Q: What surface does the binder cover on this target, an Rrf2 family transcriptional regulator from Lachnospiraceae?

A: A mostly helical face, where hydrophobic side chains lie among charged and polar ones. Everything said here about structures and binding comes from computation, not measurement.

Q: The target sequence, possibly one domain of the protein, is MIDSQKSAIGHEKSAIYIMKSTIAQQKYNEPSKANILKVYDVIEKNQIFGTRKIAEILDCSPSTARAVMTKLRDMEVVKAVNGKGKGKYVFID

The starting design, a 90-residue minibinder, is SSARELVEKLKKEFGISLREFYEVFKEIAELIPSDKFRRLVEEYERLEKSGASELELIESLLKLLEFLSKFFPNFSKMVKRFKKVVKENQ

Predicted starting complex, target first:
Amino acid sequence: MIDSQKSAIGHEKSAIYIMKSTIAQQKYNEPSKANILKVYDVIEKNQIFGTRKIAEILDCSPSTARAVMTKLRDMEVVKAVNGKGKGKYVFID
Amino acid sequence: SSARELVEKLKKEFGISLREFYEVFKEIAELIPSDKFRRLVEEYERLEKSGASELELIESLLKLLEFLSKFFPNFSKMVKRFKKVVKENQ
Repeated sequence: MIDSQKSAIGHEKSAIYIMKSTIAQQKYNEPSKANILKVYDVIEKNQIFGTRKIAEILDCSPSTARAVMTKLRDMEVVKAVNGKGKGKYVFID
Repeated sequence: SSARELVEKLKKEFGISLREFYEVFKEIAELIPSDKFRRLVEEYERLEKSGASELELIESLLKLLEFLSKFFPNFSKMVKRFKKVVKENQ
């Protein structure tokens, strides 16, 4: 009787479901997420880096490294570092 | 405000225990390519095995949530809810 009406409600309230589904949804959009996580994994707290370091970490072309940096900026997880030349960033804490 | 009350409030807010949070993060560590995240999961395990306080365990879980929210924006609401419970209990 009530079973058809309750199916969606249980899923929205489960923290476990929300956490797992968020990760599963984002996994379809790999490889860019994997690249971003790898860069974050290698770069130390307060380390200043540019696209050359990204290319080194990922063993990728300069154009791929620039695309990764653009994504990091779009996600607002990095900020520009003044006075160190153009294209230098640090992860935001 | 006791750490025990905070644990109960978190369980009431999210419907799961601290241990259940940890188990989900452990599963997530197998799904994402991040040694930093894996080390944070291991920190919770080490704290628990060493008999760390419930407050220390809660802070460890918050670090895990904050890590995820940095790269998975859908976690931002969960971080805010978690922090609100912690802050209101202090």

Each step swaps binder residues in the template, the best design so far, and is compared with it. What does V24M do in helix 2, where valine touches the target's I16 and M19?

A: It is predicted to impair binding. Methionine keeps target I16 but trades M19 for K20, so a longer side chain probably fits this spot less well.

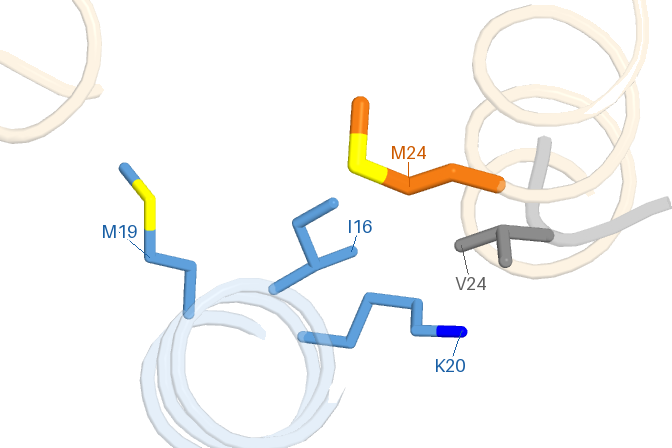
V24M beside target I16, M19 and K20, with the old side chain gray, the new one orange and target residues blue. Here and below, any dashes link polar atoms that lie close in one sampled model; a bond that most other predictions lack is treated as absent in the text.

Q: F71, in helix 4, rests against the target's I36, L37 and Y40, and its backbone hydrogen-bonds to K33. What about F71Y?

A: This is predicted to impair binding severely, and the binder can no longer be placed reliably. The hydrophobic site may be fitted too closely to phenylalanine to accept a hydroxyl.

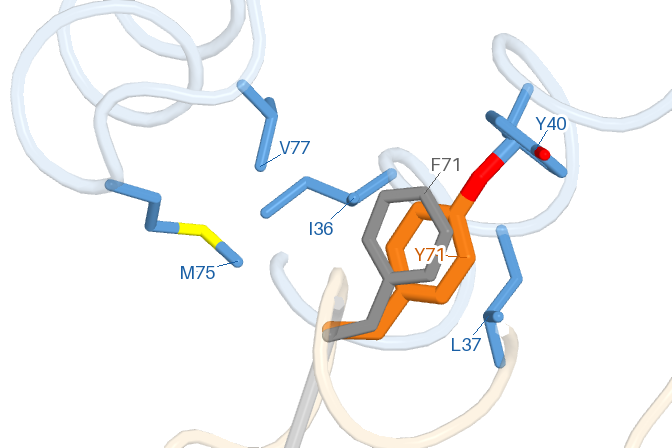
F71Y with target I36, L37, Y40, M75 and V77.

Q: K36, in helix 3, hydrogen-bonds to the backbone of target Y40 and I43 and also contacts D41. How does K36E fare?

A: Reversing the charge is predicted to impair binding greatly, leaving no trustworthy model of the complex. Glutamate cannot donate hydrogen bonds to backbone carbonyls as lysine can, and the target's acidic D41 probably repels it.

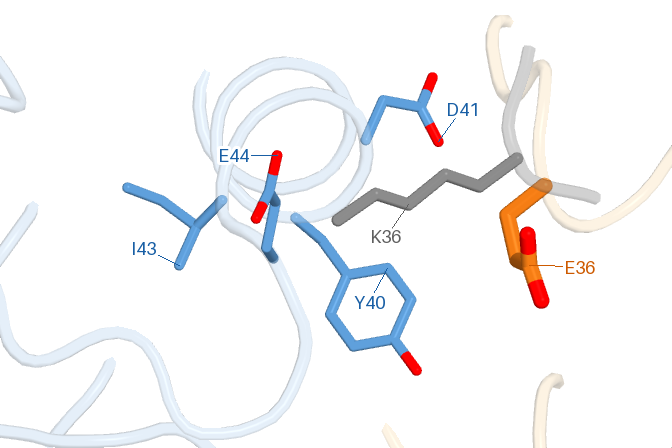
K36E with target Y40, D41, I43 and E44.

Q: And P73G, at a loop proline with no lasting target contact?

A: The swap is predicted to improve binding and enters the template. The glycine backbone hydrogen-bonds to target Q26, perhaps because the loop can now bend toward it. Binder S34 also bonds to target D41, and V24 reaches K20, while N74 loses contact with T22.

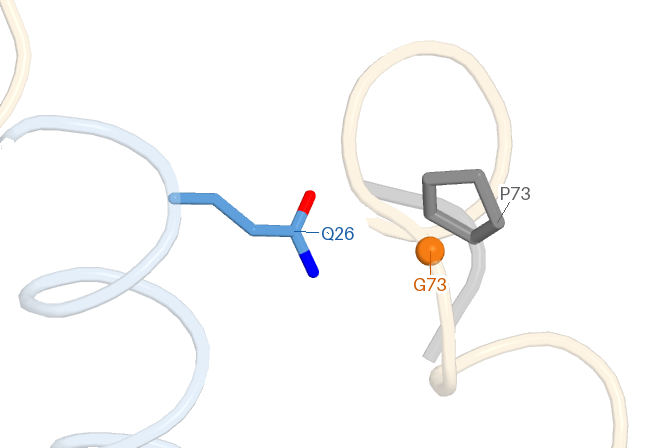
P73G near target Q26.

Q: What about L31M/D35K/K80R? L31 touches target I23 and bonds through its backbone to K27. D35 bonds through its backbone to target D41, bringing like charges together. K80 has no steady partner.

A: Together they are predicted to improve binding, and all three are carried forward. M31 keeps leucine's contacts and adds target A24. K35 keeps the backbone bond and lies against D41, while R80 stays free. Charge relief and extra packing are both plausible, but neither is isolated.

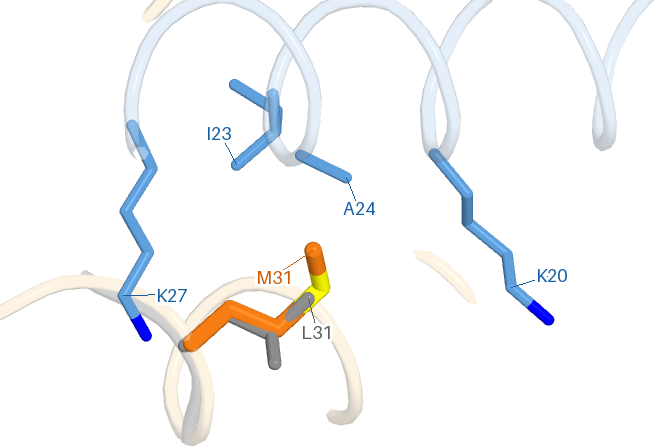
L31M with target K20, I23, A24 and K27.

Q: How about S1M/I32M/F71L? S1 has no regular contact, I32 touches target L37, and F71 now reaches the target's M75 and V77 as well.

A: The set is predicted to impair binding heavily, with no dependable placement. Leucine may underfill the phenylalanine's site, though the other swaps could contribute.

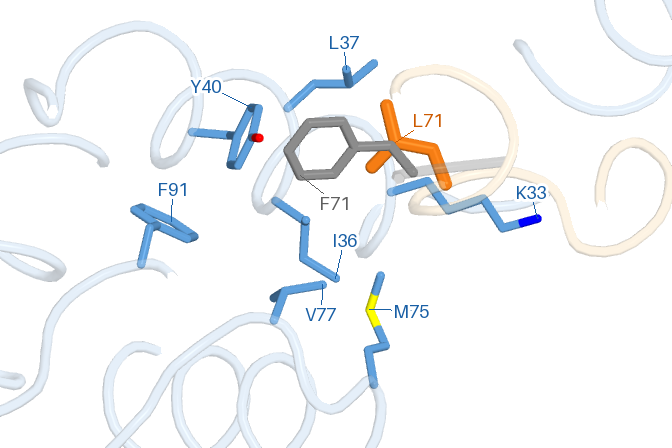
F71L with target K33, I36, L37, Y40, M75, V77 and F91.

Q: S69, in helix 4, makes no steady target contact. Does S69A matter?

A: Predicted binding is essentially unchanged, so the template stays. Alanine finds no partner either, which suggests the serine hydroxyl is dispensable.

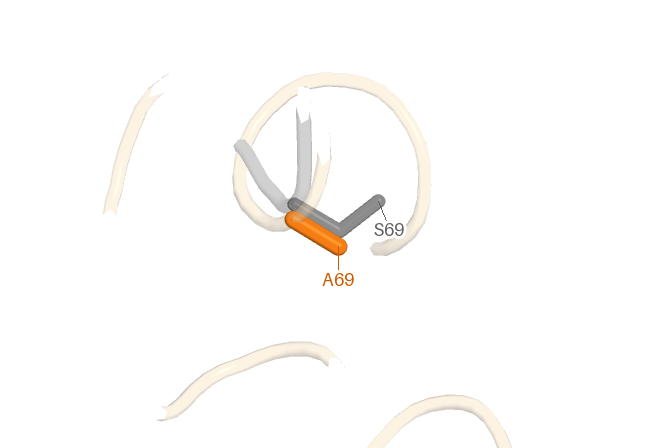
S69A, with no target residue near enough to draw.

Q: What happens with A3G/V7A/L64G, at helical positions that also lack target contacts?

A: They are predicted to impair binding sharply. The new residues remain off the interface, yet binder M31 loses its bond to target K27, and K70 leaves V77. Smaller side chains and helix-weakening glycines may loosen the binder's own fold.

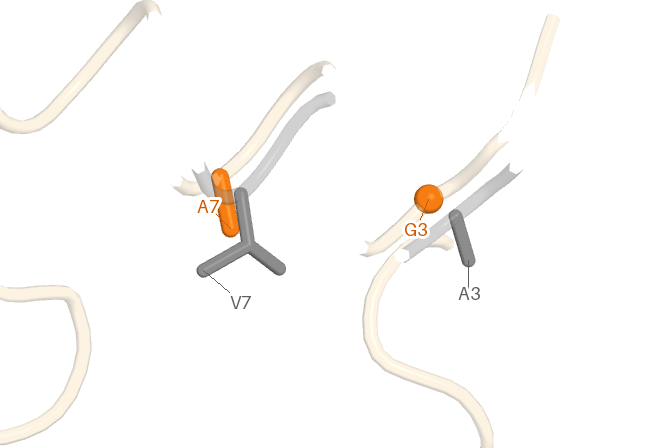
A3G and V7A, with no target residue close enough to show.

Q: K35D/G73P/R80K restores starting residues. K35 contacts target D41, G73 bonds to Q26, and R80 is free. What follows?

A: The reversal is predicted to impair binding substantially. D35 again brings negative charge near target D41, P73 lacks the Q26 bond, and K80 has no partner. M31 is still present, so it appears insufficient alone.

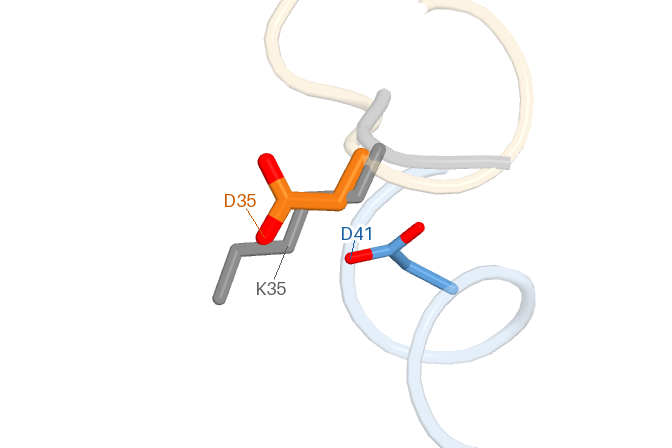
K35D beside target D41.

Q: F67, in helix 4, lies against target L37 and Y40. What does F67Y do?

A: It is predicted to impair binding. Tyrosine touches the same residues, so the contacts do not explain the loss. Partly burying a hydroxyl may carry a cost.

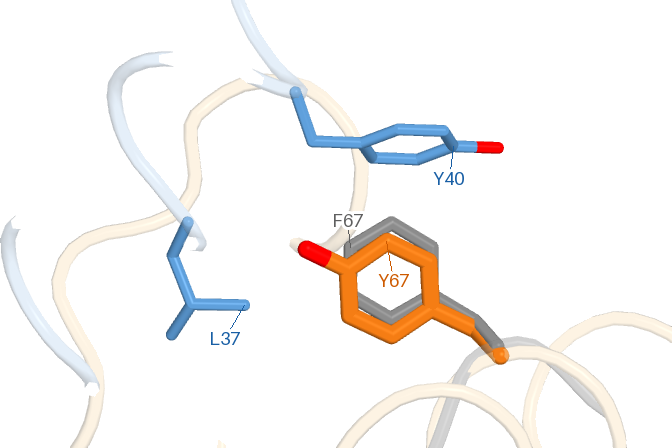
F67Y with target L37 and Y40.

Q: And V7A by itself, away from the interface in helix 1?

A: Binding is predicted to stay about level, and the swap is not kept. Alanine makes no contact either. The loss with A3G/V7A/L64G therefore probably involves one or both glycines.

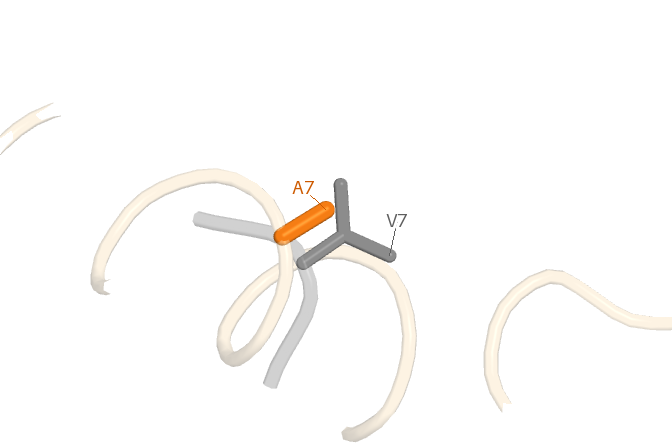
V7A, with no target residue within drawing range.

Q: V24 now touches target I16, M19 and K20. How does V24Y fare?

A: Tyrosine is predicted to impair binding severely. It keeps target I16 and M19 but loses K20. Binder E27 also loses its salt bridge to K20, and M31 its contacts with A24 and K27. Taken with V24M, this suggests that bulk here displaces helix 2.

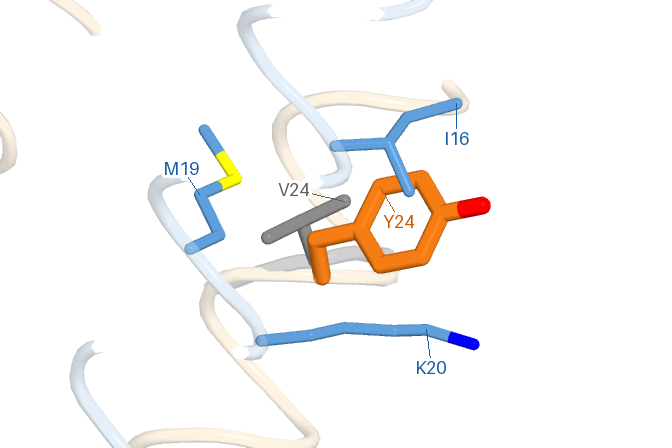
V24Y with target I16, M19 and K20.

Q: What about I28V/K70I/F71M? I28 touches target M19 and I23. K70 touches target Y40 and V77 and bonds to the I92 backbone. F71 occupies its hydrophobic site.

A: This combination is predicted to impair binding greatly, and no reliable arrangement emerges. It removes some hydrophobic bulk, a hydrogen-bond donor and an aromatic ring at once, and any of these could matter.

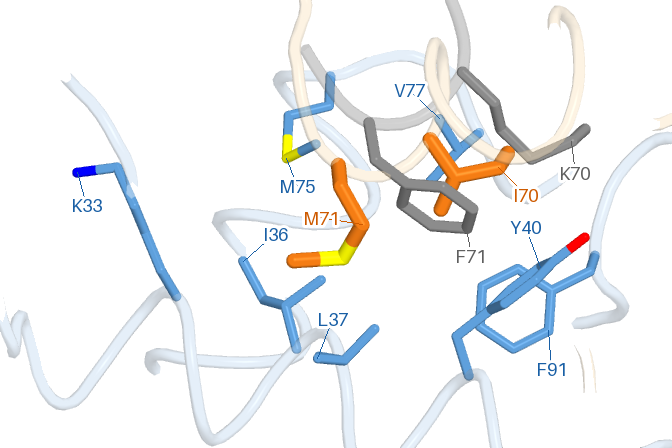
F71M and K70I with target K33, I36, L37, Y40, M75, V77 and F91.

Q: And E27K/L65I/G73S? E27 forms the salt bridge with target K20, L65 grazes M19, and G73 bonds to Q26.

A: These swaps are predicted to impair binding by a wide margin. The new lysine touches target I23 and the salt bridge is gone, while I65 and S73 have no steady partners. Charge reversal is a likely contributor. Serine, like proline, misses Q26, hinting that this loop needs glycine's flexibility.

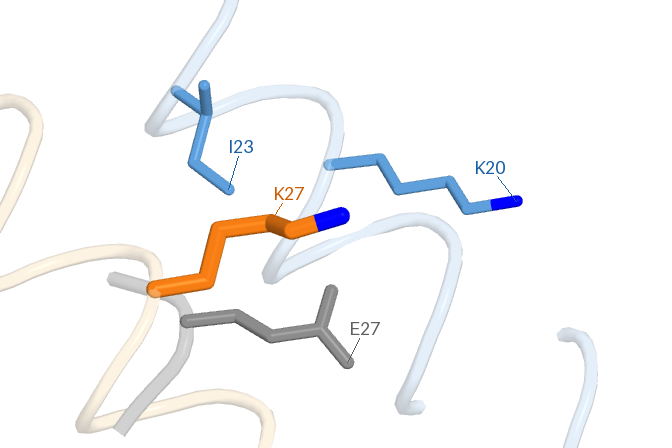
E27K with target K20 and I23.

Q: What comes of L65I/F67V/F72S? L65 skims target M19, F67 meets L37 and Y40, and the loop residue F72 touches I23, Q26 and L37.

A: The trio is predicted to impair binding heavily, leaving the binder's position uncertain. Losing both rings probably strips away much of the hydrophobic packing, though the swaps cannot be judged separately.

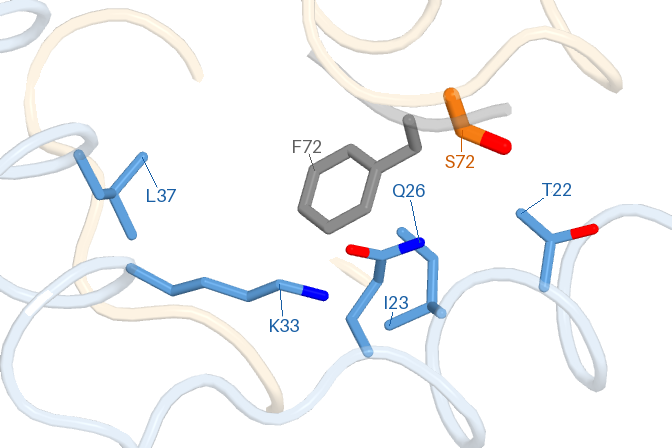
F72S with target T22, I23, Q26, K33 and L37.

Q: How about I28L/K36I/F67Y? I28 sits against target M19 and I23, K36 bonds to the Y40 and I43 backbone, and F67 touches L37 and Y40.

A: They are predicted to impair binding drastically, with no credible model of the complex. F67Y alone is milder, so the others probably add to the loss. Isoleucine, like glutamate, lacks the lysine's amine.

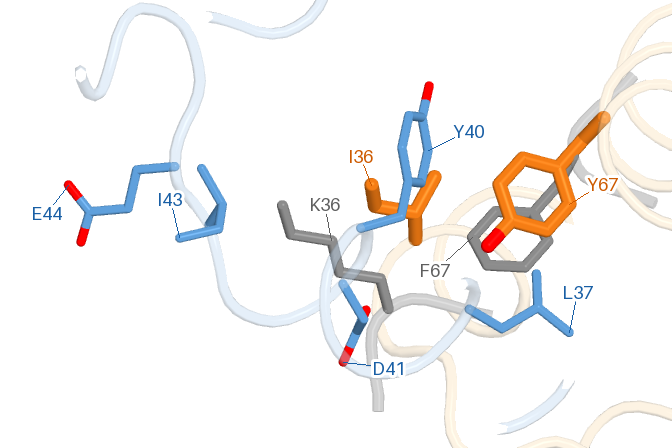
K36I and F67Y with target L37, Y40, D41, I43 and E44.

Q: What of P33G/N74G/K77E? In the loops, P33 touches target A34 and L37, and N74 brushes T22. K77, in helix 5, has no steady partner.

A: The three are predicted to improve binding, and they join the template. G33 only grazes target D41, G74 and E77 have no lasting contacts, and some packing elsewhere is lost. The contacts do not account for the gain. Looser loops or the altered charge might.

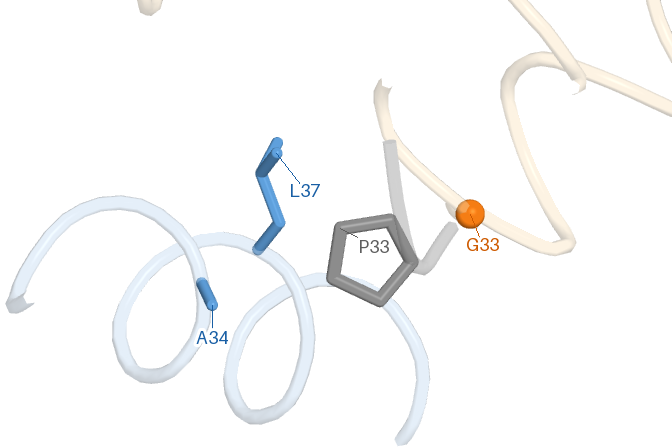
P33G with target A34 and L37.

Q: K11, in helix 1, has no regular target contact. What does K11E do?

A: It is predicted to leave binding much the same, and the template keeps lysine. Glutamate also finds no partner, so charge seems to matter little here.

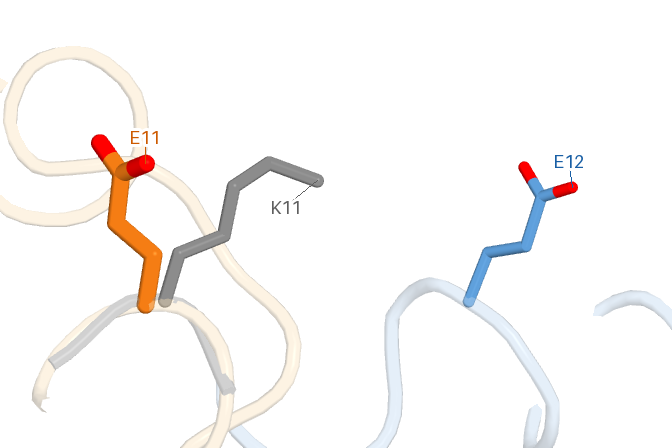
K11E near target E12.

Q: And I16E/F21R/M31K? The binder's I16 touches the target's E12 and I16, F21 grazes M19, and M31 contacts I23, A24 and K27.

A: The set is predicted to impair binding severely. The binder shifts on the target, none of the new residues keeps a steady contact, and binder I28 loses target M19. Charges are probably poor replacements along this largely hydrophobic strip.

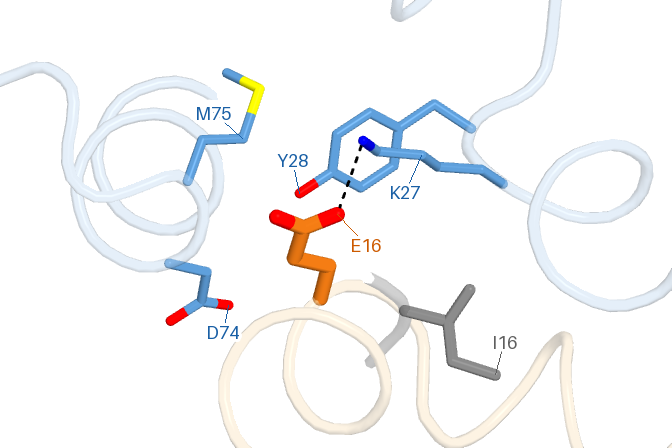
I16E with target K27, Y28, D74 and M75, the template overlaid on the variant's model.

Q: Which design comes out best overall?

A: The one carrying L31M/P33G/D35K/P73G/N74G/K77E/K80R. It is predicted to improve binding greatly over the start, and its interface is modelled with confidence.

Its sequence is SSARELVEKLKKEFGISLREFYEVFKEIAEMIGSKKFRRLVEEYERLEKSGASELELIESLLKLLEFLSKFFGGFSEMVRRFKKVVKENQ

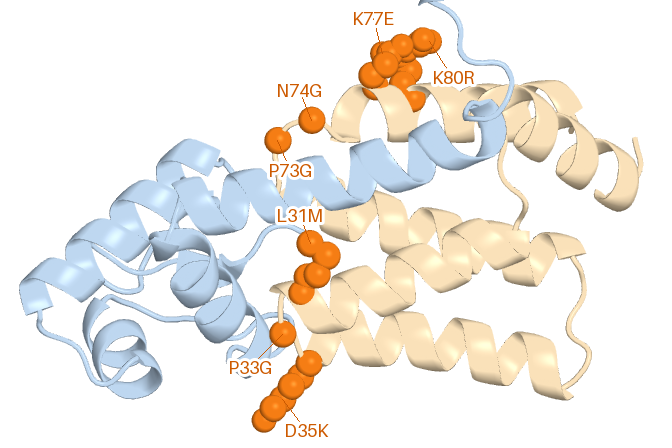
The whole final complex, with the target pale blue, the binder pale orange and side chains that differ from the start as orange spheres.

Q: What does this target want from a binder?

A: The predictions favor hydrophobic cover over two patches. The target's I16, M19 and I23 are covered by binder I16, V24, F25, I28, M31, F75 and M78, with a compact side chain preferred at 24. The patch around target L37 and Y40 takes F67 and F71, with phenylalanine preferred over tyrosine at both. Binder F72 spans the two patches.

Around them, the predictions favor matched polar groups: lysine at binder 36 for the target backbone at Y40 and I43, and glycine at 73 for the bond to Q26. Binder E27 opposite target K20, K70 near I92 and K35 beside D41 also look useful, though they are changed only in groups. The same caution applies to the glycines at 33 and 74.

They disfavor bulk at binder 24, acidic residues near target D41, charges on the hydrophobic strip and loss of the interface's aromatic rings. Glycines within the binder's helices look risky too, even away from the target.